Target, a site-specific DNA recombinase from Micrococcales: MSSLTFAYARISTAGQRHDSQRSVLDSAGYDRLYEDTCSGTVDPMERPGFTRLVDAARPGDELLIFRLDRLGRSAASVLRTVEMLDERGITLRSISDGITTSGPTGKLVLTIMAGVASLERSVTAERSKEGIAAARARGQHLGRPSSLTPDQQSLAKRLRASGESYNSIARALGTSKTTVIRVTRQV

Starting design, a 69-residue minibinder: SRREAVRRRWEALMSQFRAFFVVTVRRVLRESSGNSSDTGEKLTQVLRVFASLYRLLPSQQKDELRRAQ

Co-folded model of the target and the binder:
């Protein structure tokens, strides 16, 4: 059973179809094309065309897009969508960006995206952290629980194993050296 | 002010993003087995992914500033 390539295009509600987007997708080649006419701020999972594409795709199939911003306006939205695709075994190829989640570099690409998603979630959590700030205020000077997500913890372990210093890892993940030491020593 | 807090968080995110890029490049170089073709493909993908995600970050800052109003 051959895998299928599903192309996806999003066209702005204010605008017209962009001829260059369609031409690039057509040149790359695909088996099926799904479209939405909507603002880029609409969550991809709320877009009818994208939802139908995801429902039709099977593990091993490929999603072909023009650029990552077809999957959302923010890095957070794009990365959530990429994570969902990965969970379903759907690979991604973004032509203008020149990136793919398949092939020998696919795991590296996904690891980078997961790492950036974790950084961005940390920034979002700090903005909406009234409850967290209250808990931290009660125990901040006595220490605090780890702020790293499971994905960040796994990344910290891999970076440490590859020879990165605790300080470099802490800076990259937006956490303390103490947290990195604790997380990387866990079994 | 709320605007300063949003800006400070963005600056911290950008600093972390750049640091993550640096450690990712170092990891690729350290894990290479000496296959220059394989290393080149990985570094190209690193550059492309980070560049693509970087372009998305200013839009998020703009959205956060609007919500801070």

The site is largely helical. The target's L108, V109, I112, M113, V116 and L119 form a hydrophobic stripe, with strand residues D97 to T100 and a patch around A75 and V78 on one side, and L159, E164 and A172 on the other. The binder lays two helices across it. All structures and binding effects here come from calculation, not experiment. Each round modifies the parent, the best design so far.

## Round 1: V49I and A68L

With V49I and A68L, predicted binding is unchanged. Binder V49, on helix 2, sits against the target's I99, V109, I112 and M113. Isoleucine keeps all but V109, so the hydrophobic patch appears to tolerate an extra carbon without rewarding it. Binder position 68 makes no consistent contact either way. The starting design remains the parent.

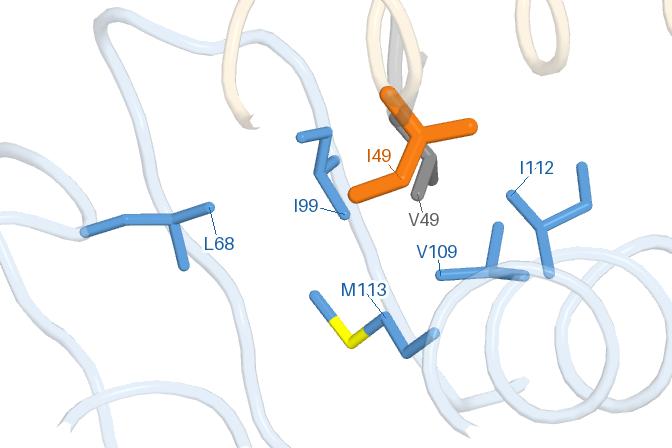
V49I beside target L68, I99, V109, I112 and M113, with the old side chain gray, the new one orange and target residues blue. Only one of the repeated predictions is pictured each time, with dashes for its possible hydrogen bonds; the text goes by what most predictions agree on, which may be fewer bonds.

## Round 2: R48T and V49L

R48T with V49L is strongly disfavored by the calculation. Binder R48 hydrogen-bonds to the backbone of target G98, whereas threonine only rests against D97 and G98. Binder Q45 also loses its backbone bonds to target G98 and T100. Leucine at 49 keeps all of valine's partners. Loosened attachment to the strand may be the cost, but leucine's different shape could also contribute. Both are discarded.

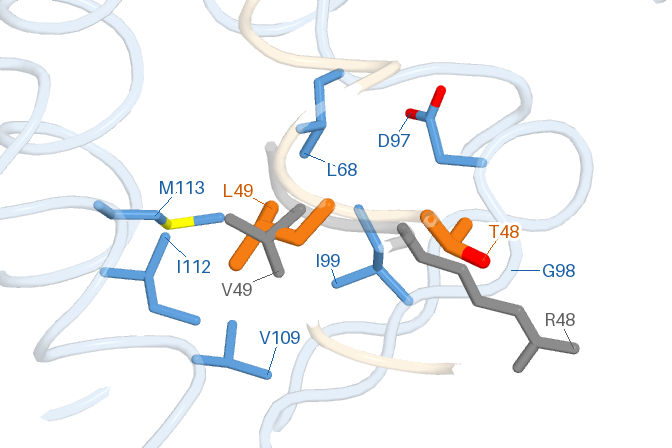
R48T and V49L with target L68, D97, G98, I99, V109, I112 and M113.

## Round 3: V23I

V23I leaves predicted affinity about where it was. On helix 1, binder V23 touches target L159, E164, S168 and A172. Isoleucine retains only the polar pair, E164 and S168, so the larger side chain buys no extra hydrophobic packing. Valine stays.

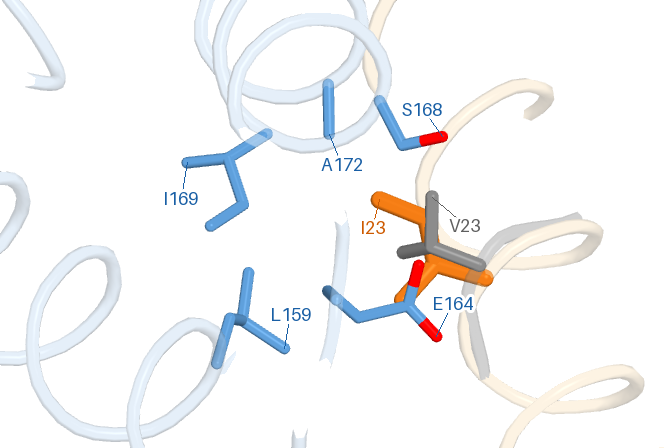
V23I among target L159, E164, S168, I169 and A172.

## Round 4: E41D and R67F

Together, E41D and R67F perform like the parent in silico. Either acid at binder position 41 only grazes target T105. Phenylalanine at 67 removes a positive charge from near target R127 but finds no steady partner, and binder Q60 loses its hydrogen bond to target E120. Any relief of repulsion yields no net gain, and the parent stands.

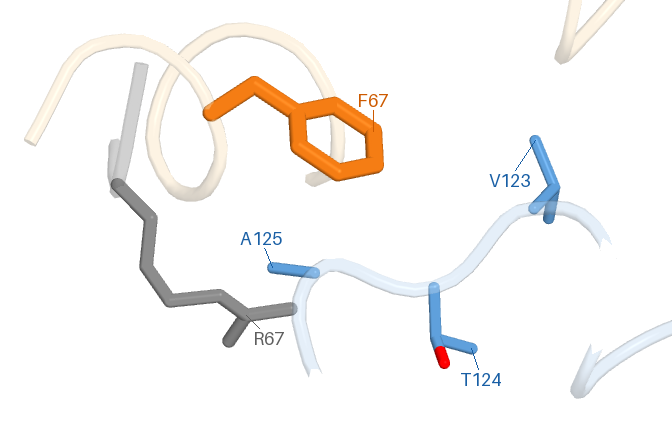
R67F near target V123, T124 and A125, with the old binder laid onto the new pose.

## Round 5: P58V

Predicted binding is stronger with P58V. Neither residue at this helix 2 position holds a contact with the target, and binder Q45 even loses its bond to the target's T100 backbone, so contacts do not explain the gain. Proline lacks the amide hydrogen that a helix uses for backbone bonding, and replacing it may steady helix 2. This design becomes the parent.

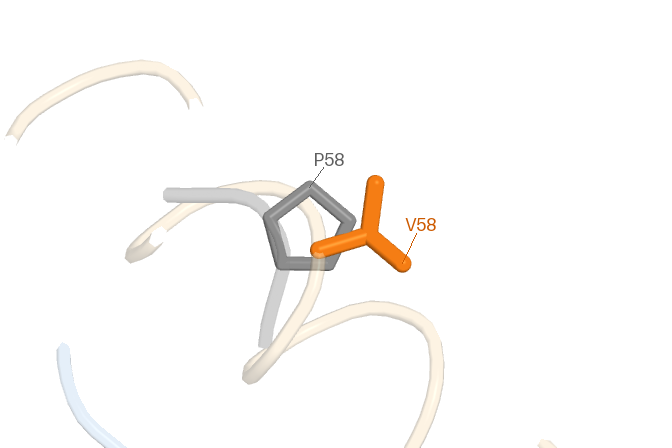
P58V, with no target residue close enough to be drawn.

## Round 6: F20Y and R26D

The calculation is indifferent to F20Y combined with R26D. Binder F20 lies across target I112, G115, V116, L119 and L155, and tyrosine keeps all but L155. Binder R26 forms a salt bridge with target E164 and a hydrogen bond with S168, while aspartate pairs with target R171 instead. With both charges on offer here, one ion pair may simply replace another. Neither substitution is kept.

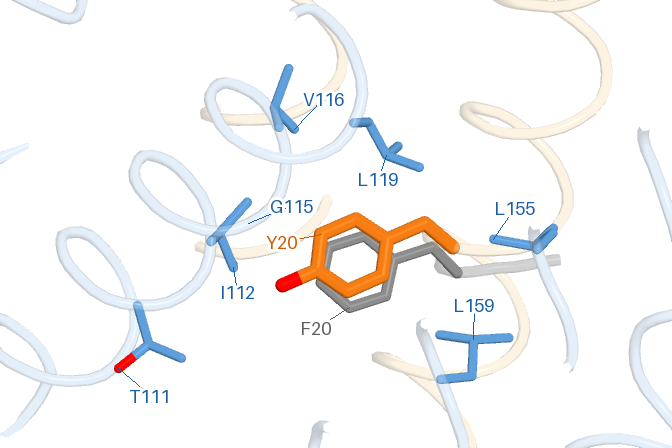
F20Y against target T111, I112, G115, V116, L119, L155 and L159.

## Round 7: E41L and D63E

E41L and D63E make no appreciable difference to predicted binding. Leucine at binder position 41 brushes target T105 as lightly as glutamate does. Lengthening binder D63 to glutamate loses its salt bridge with target R73, while binder Q45 regains its bond to the target's T100 backbone. The salt bridge looks dispensable in this combination. The parent is retained.

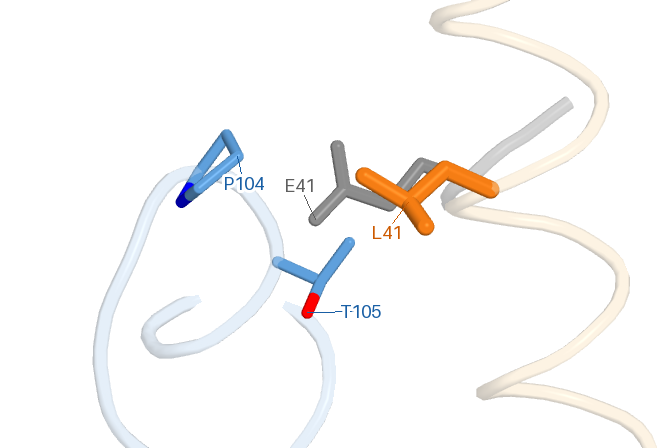
E41L next to target P104 and T105.

## Round 8: F50L

Predicted affinity decreases with F50L. Both side chains at this helix 2 position touch target I112, and the only contact lost is elsewhere, between binder Q16 and target L173. The contacts therefore explain little. The larger aromatic ring may fill the space beside I112 better, or brace the binder's helices against each other. Phenylalanine stays.

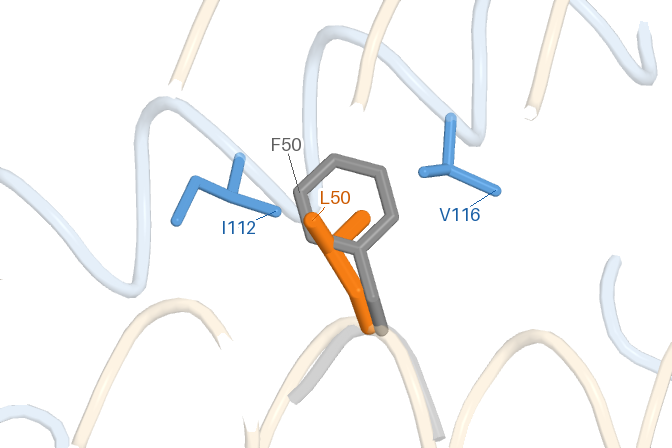
F50L with target I112 and V116.

## Round 9: L57M

For L57M, predicted binding is essentially the same. Binder L57 rests on target A75, which the more flexible methionine only skims. Close packing at this spot seems to contribute little, and the substitution is dropped.

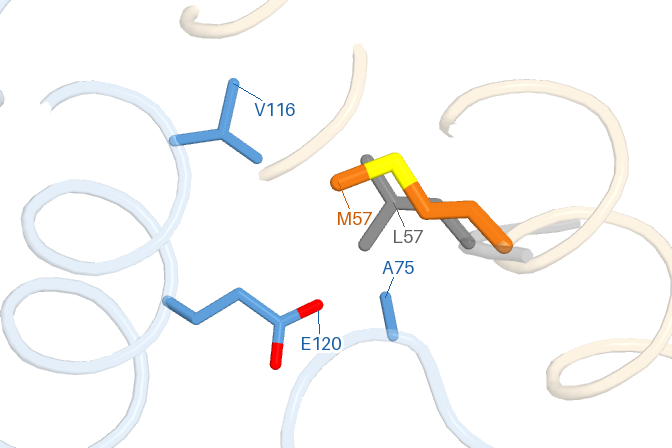
L57M near target A75, V116 and E120.

## Round 10: R48S and S52W

The design carrying R48S and S52W underperforms in silico. Serine at binder position 48 preserves the hydrogen bond to the target's G98 backbone but loses arginine's packing there. Tryptophan at 52 gives up serine's hydrogen bond to target D97 and spreads over L68, V78 and D97. On helix 1, binder F20 loses target L119 and binder R27 loses target S162. The bulky ring may shift the whole binder, though the loss of arginine could matter as well. Both are set aside.

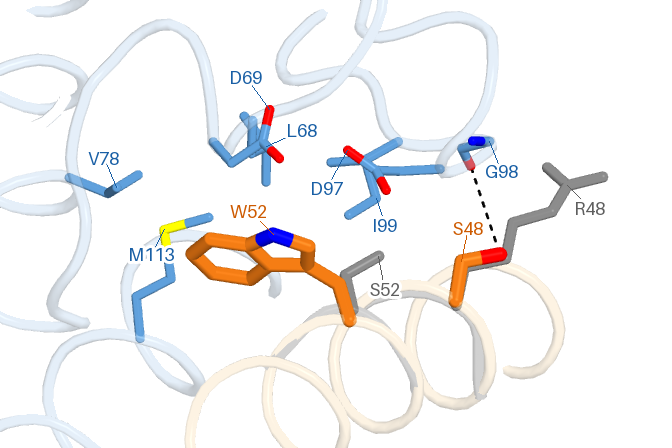
R48S and S52W with target L68, D69, V78, D97, G98, I99 and M113.

## Round 11: F17L

F17L is neither favored nor disfavored by the calculation. Leucine at this helix 1 position meets target V116 just as phenylalanine does, suggesting that an aliphatic side chain suffices for this hydrophobic contact. The parent keeps F17.

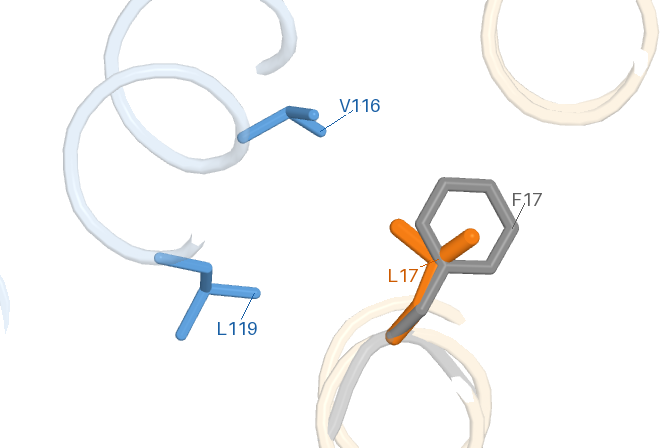
F17L beside target V116 and L119.

## Round 12: S52D

Predicted affinity holds level with S52D. Binder S52's hydrogen bond to target D97 gives way to two neighboring negative charges, and binder R55 loses its salt bridge to D97. New packing of the aspartate against target L68 and I99, and of binder R48 against I99, may compensate. The hydrogen bond is apparently not essential, but serine is retained.

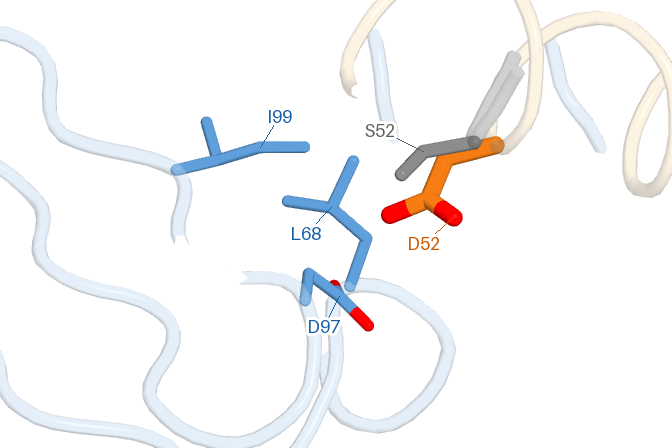
S52D with target L68, D97 and I99.

## Round 13: R9Q and L56V

R9Q plus L56V matches the parent in silico. Glutamine at binder position 9 keeps target V123 and touches R127 without arginine's charge clash. Valine at 56 exchanges target L68 and D69 for S74 and A75 while holding V78, and binder S59 gains a hydrogen bond to target R73. A smaller hydrophobic residue thus seems able to occupy this patch. Neither substitution is carried forward.

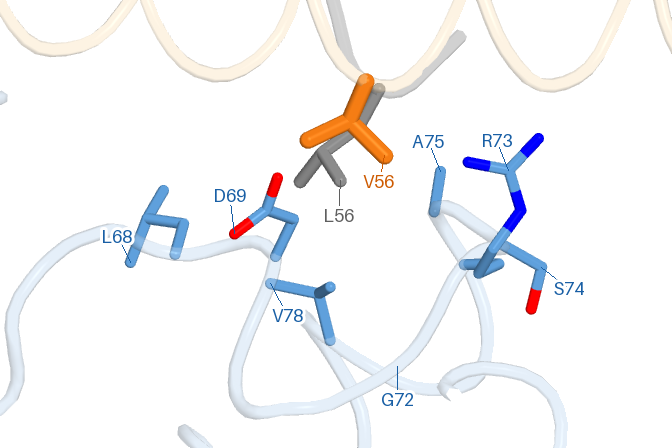
L56V among target L68, D69, G72, R73, S74, A75 and V78.

## Round 14: Q16F and L56N

With Q16F and L56N, predicted binding is weaker. Binder Q16 reaches target L119, L173 and G174, but phenylalanine keeps only L119. Nearby, binder A19 loses target R171 and A172, and binder V23 loses target L159. Asparagine at 56 scarcely reaches target V78, which both leucine and valine pack against. The ring may displace helix 1, and the polar amide may suit the V78 patch poorly, but their effects cannot be separated. The parent is unchanged.

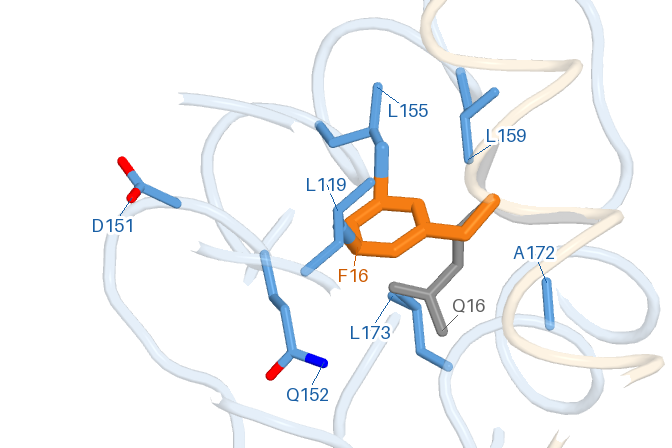
Q16F with target L119, D151, Q152, L155, L159, A172 and L173, the old binder laid onto the new pose.

## Round 15: V23L and Q45K

Predicted binding is unchanged by V23L and Q45K. Leucine at binder position 23, like isoleucine earlier, keeps target E164 and S168 but loses L159. Lysine at 45 touches only target T105, giving up glutamine's contact with V109 and its bond to the G98 backbone. That bond appears expendable, at least in this pair. Neither substitution is adopted.

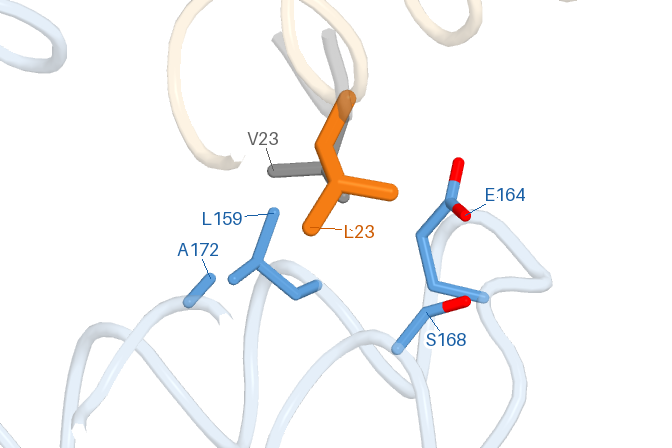
V23L against target L159, E164, S168 and A172.

## Round 16: A5G and Q45M

A5G with Q45M outperforms the parent in silico. Binder position 5 has no lasting target contact as alanine or glycine. Methionine at 45 forgoes the bond to the target's G98 backbone, keeps T105 and V109, and adds I99. A flexible nonpolar chain plausibly suits these largely hydrophobic neighbors better than an amide or charged lysine, although an indirect effect of A5G cannot be excluded. Both are kept.

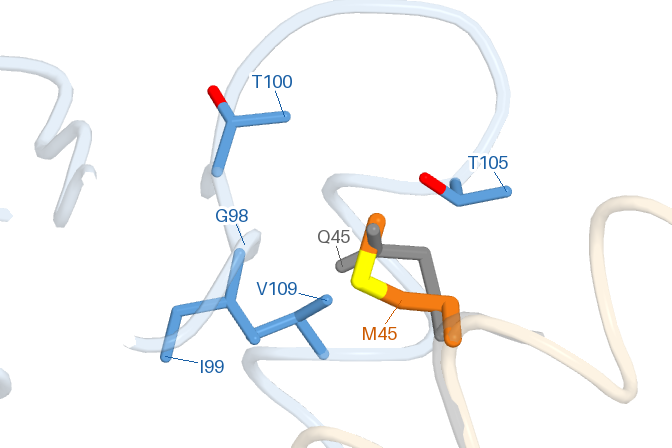
Q45M with target G98, I99, T100, T105 and V109.

## The final design

The best design carries A5G, Q45M and P58V. Its predicted binding is stronger than the starting design's, and its interface is modelled with confidence.

Final sequence: SRREGVRRRWEALMSQFRAFFVVTVRRVLRESSGNSSDTGEKLTMVLRVFASLYRLLVSQQKDELRRAQ

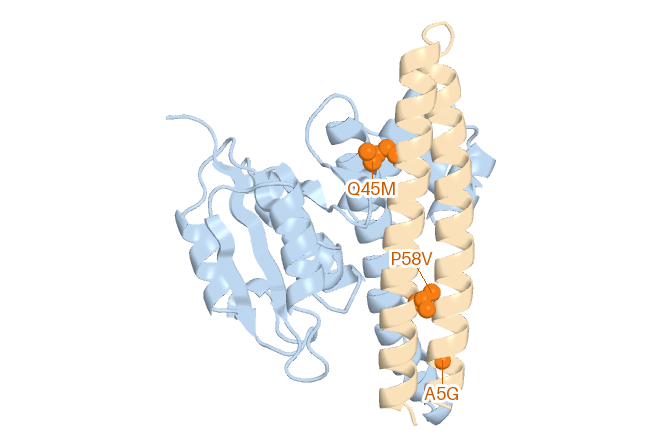
The whole final complex, with the target pale blue, the binder pale orange and side chains that differ from the start as orange spheres.

## What this target wants

The predictions favor hydrophobic coverage of the target's central stripe by binder L13, F17, F20, V28, M45, V46, V49, F50 and L53, although L13, V28, V46 and L53 were never varied. Position 50 prefers phenylalanine to leucine, while 17 accepts either. Tyrosine at 20 and isoleucine at 49 are tolerated in the pairs tried, and enlarging V23 gains nothing. Methionine at 45, introduced alongside A5G, is the favored choice facing target I99 and V109. Away from the interface, valine is preferred to proline at 58.

Around this core, the calculations support keeping binder R48 against target G98, a small residue at 52, glutamine at 16 and a hydrophobic residue at 56. The combinations to avoid are R48T with V49L above all, then R48S with S52W and Q16F with L56N, though no single member is shown to be responsible. The charge changes tried at binder positions 9, 26, 41 and 67 bring no predicted gain, so packing and helix stability look more promising than peripheral electrostatics.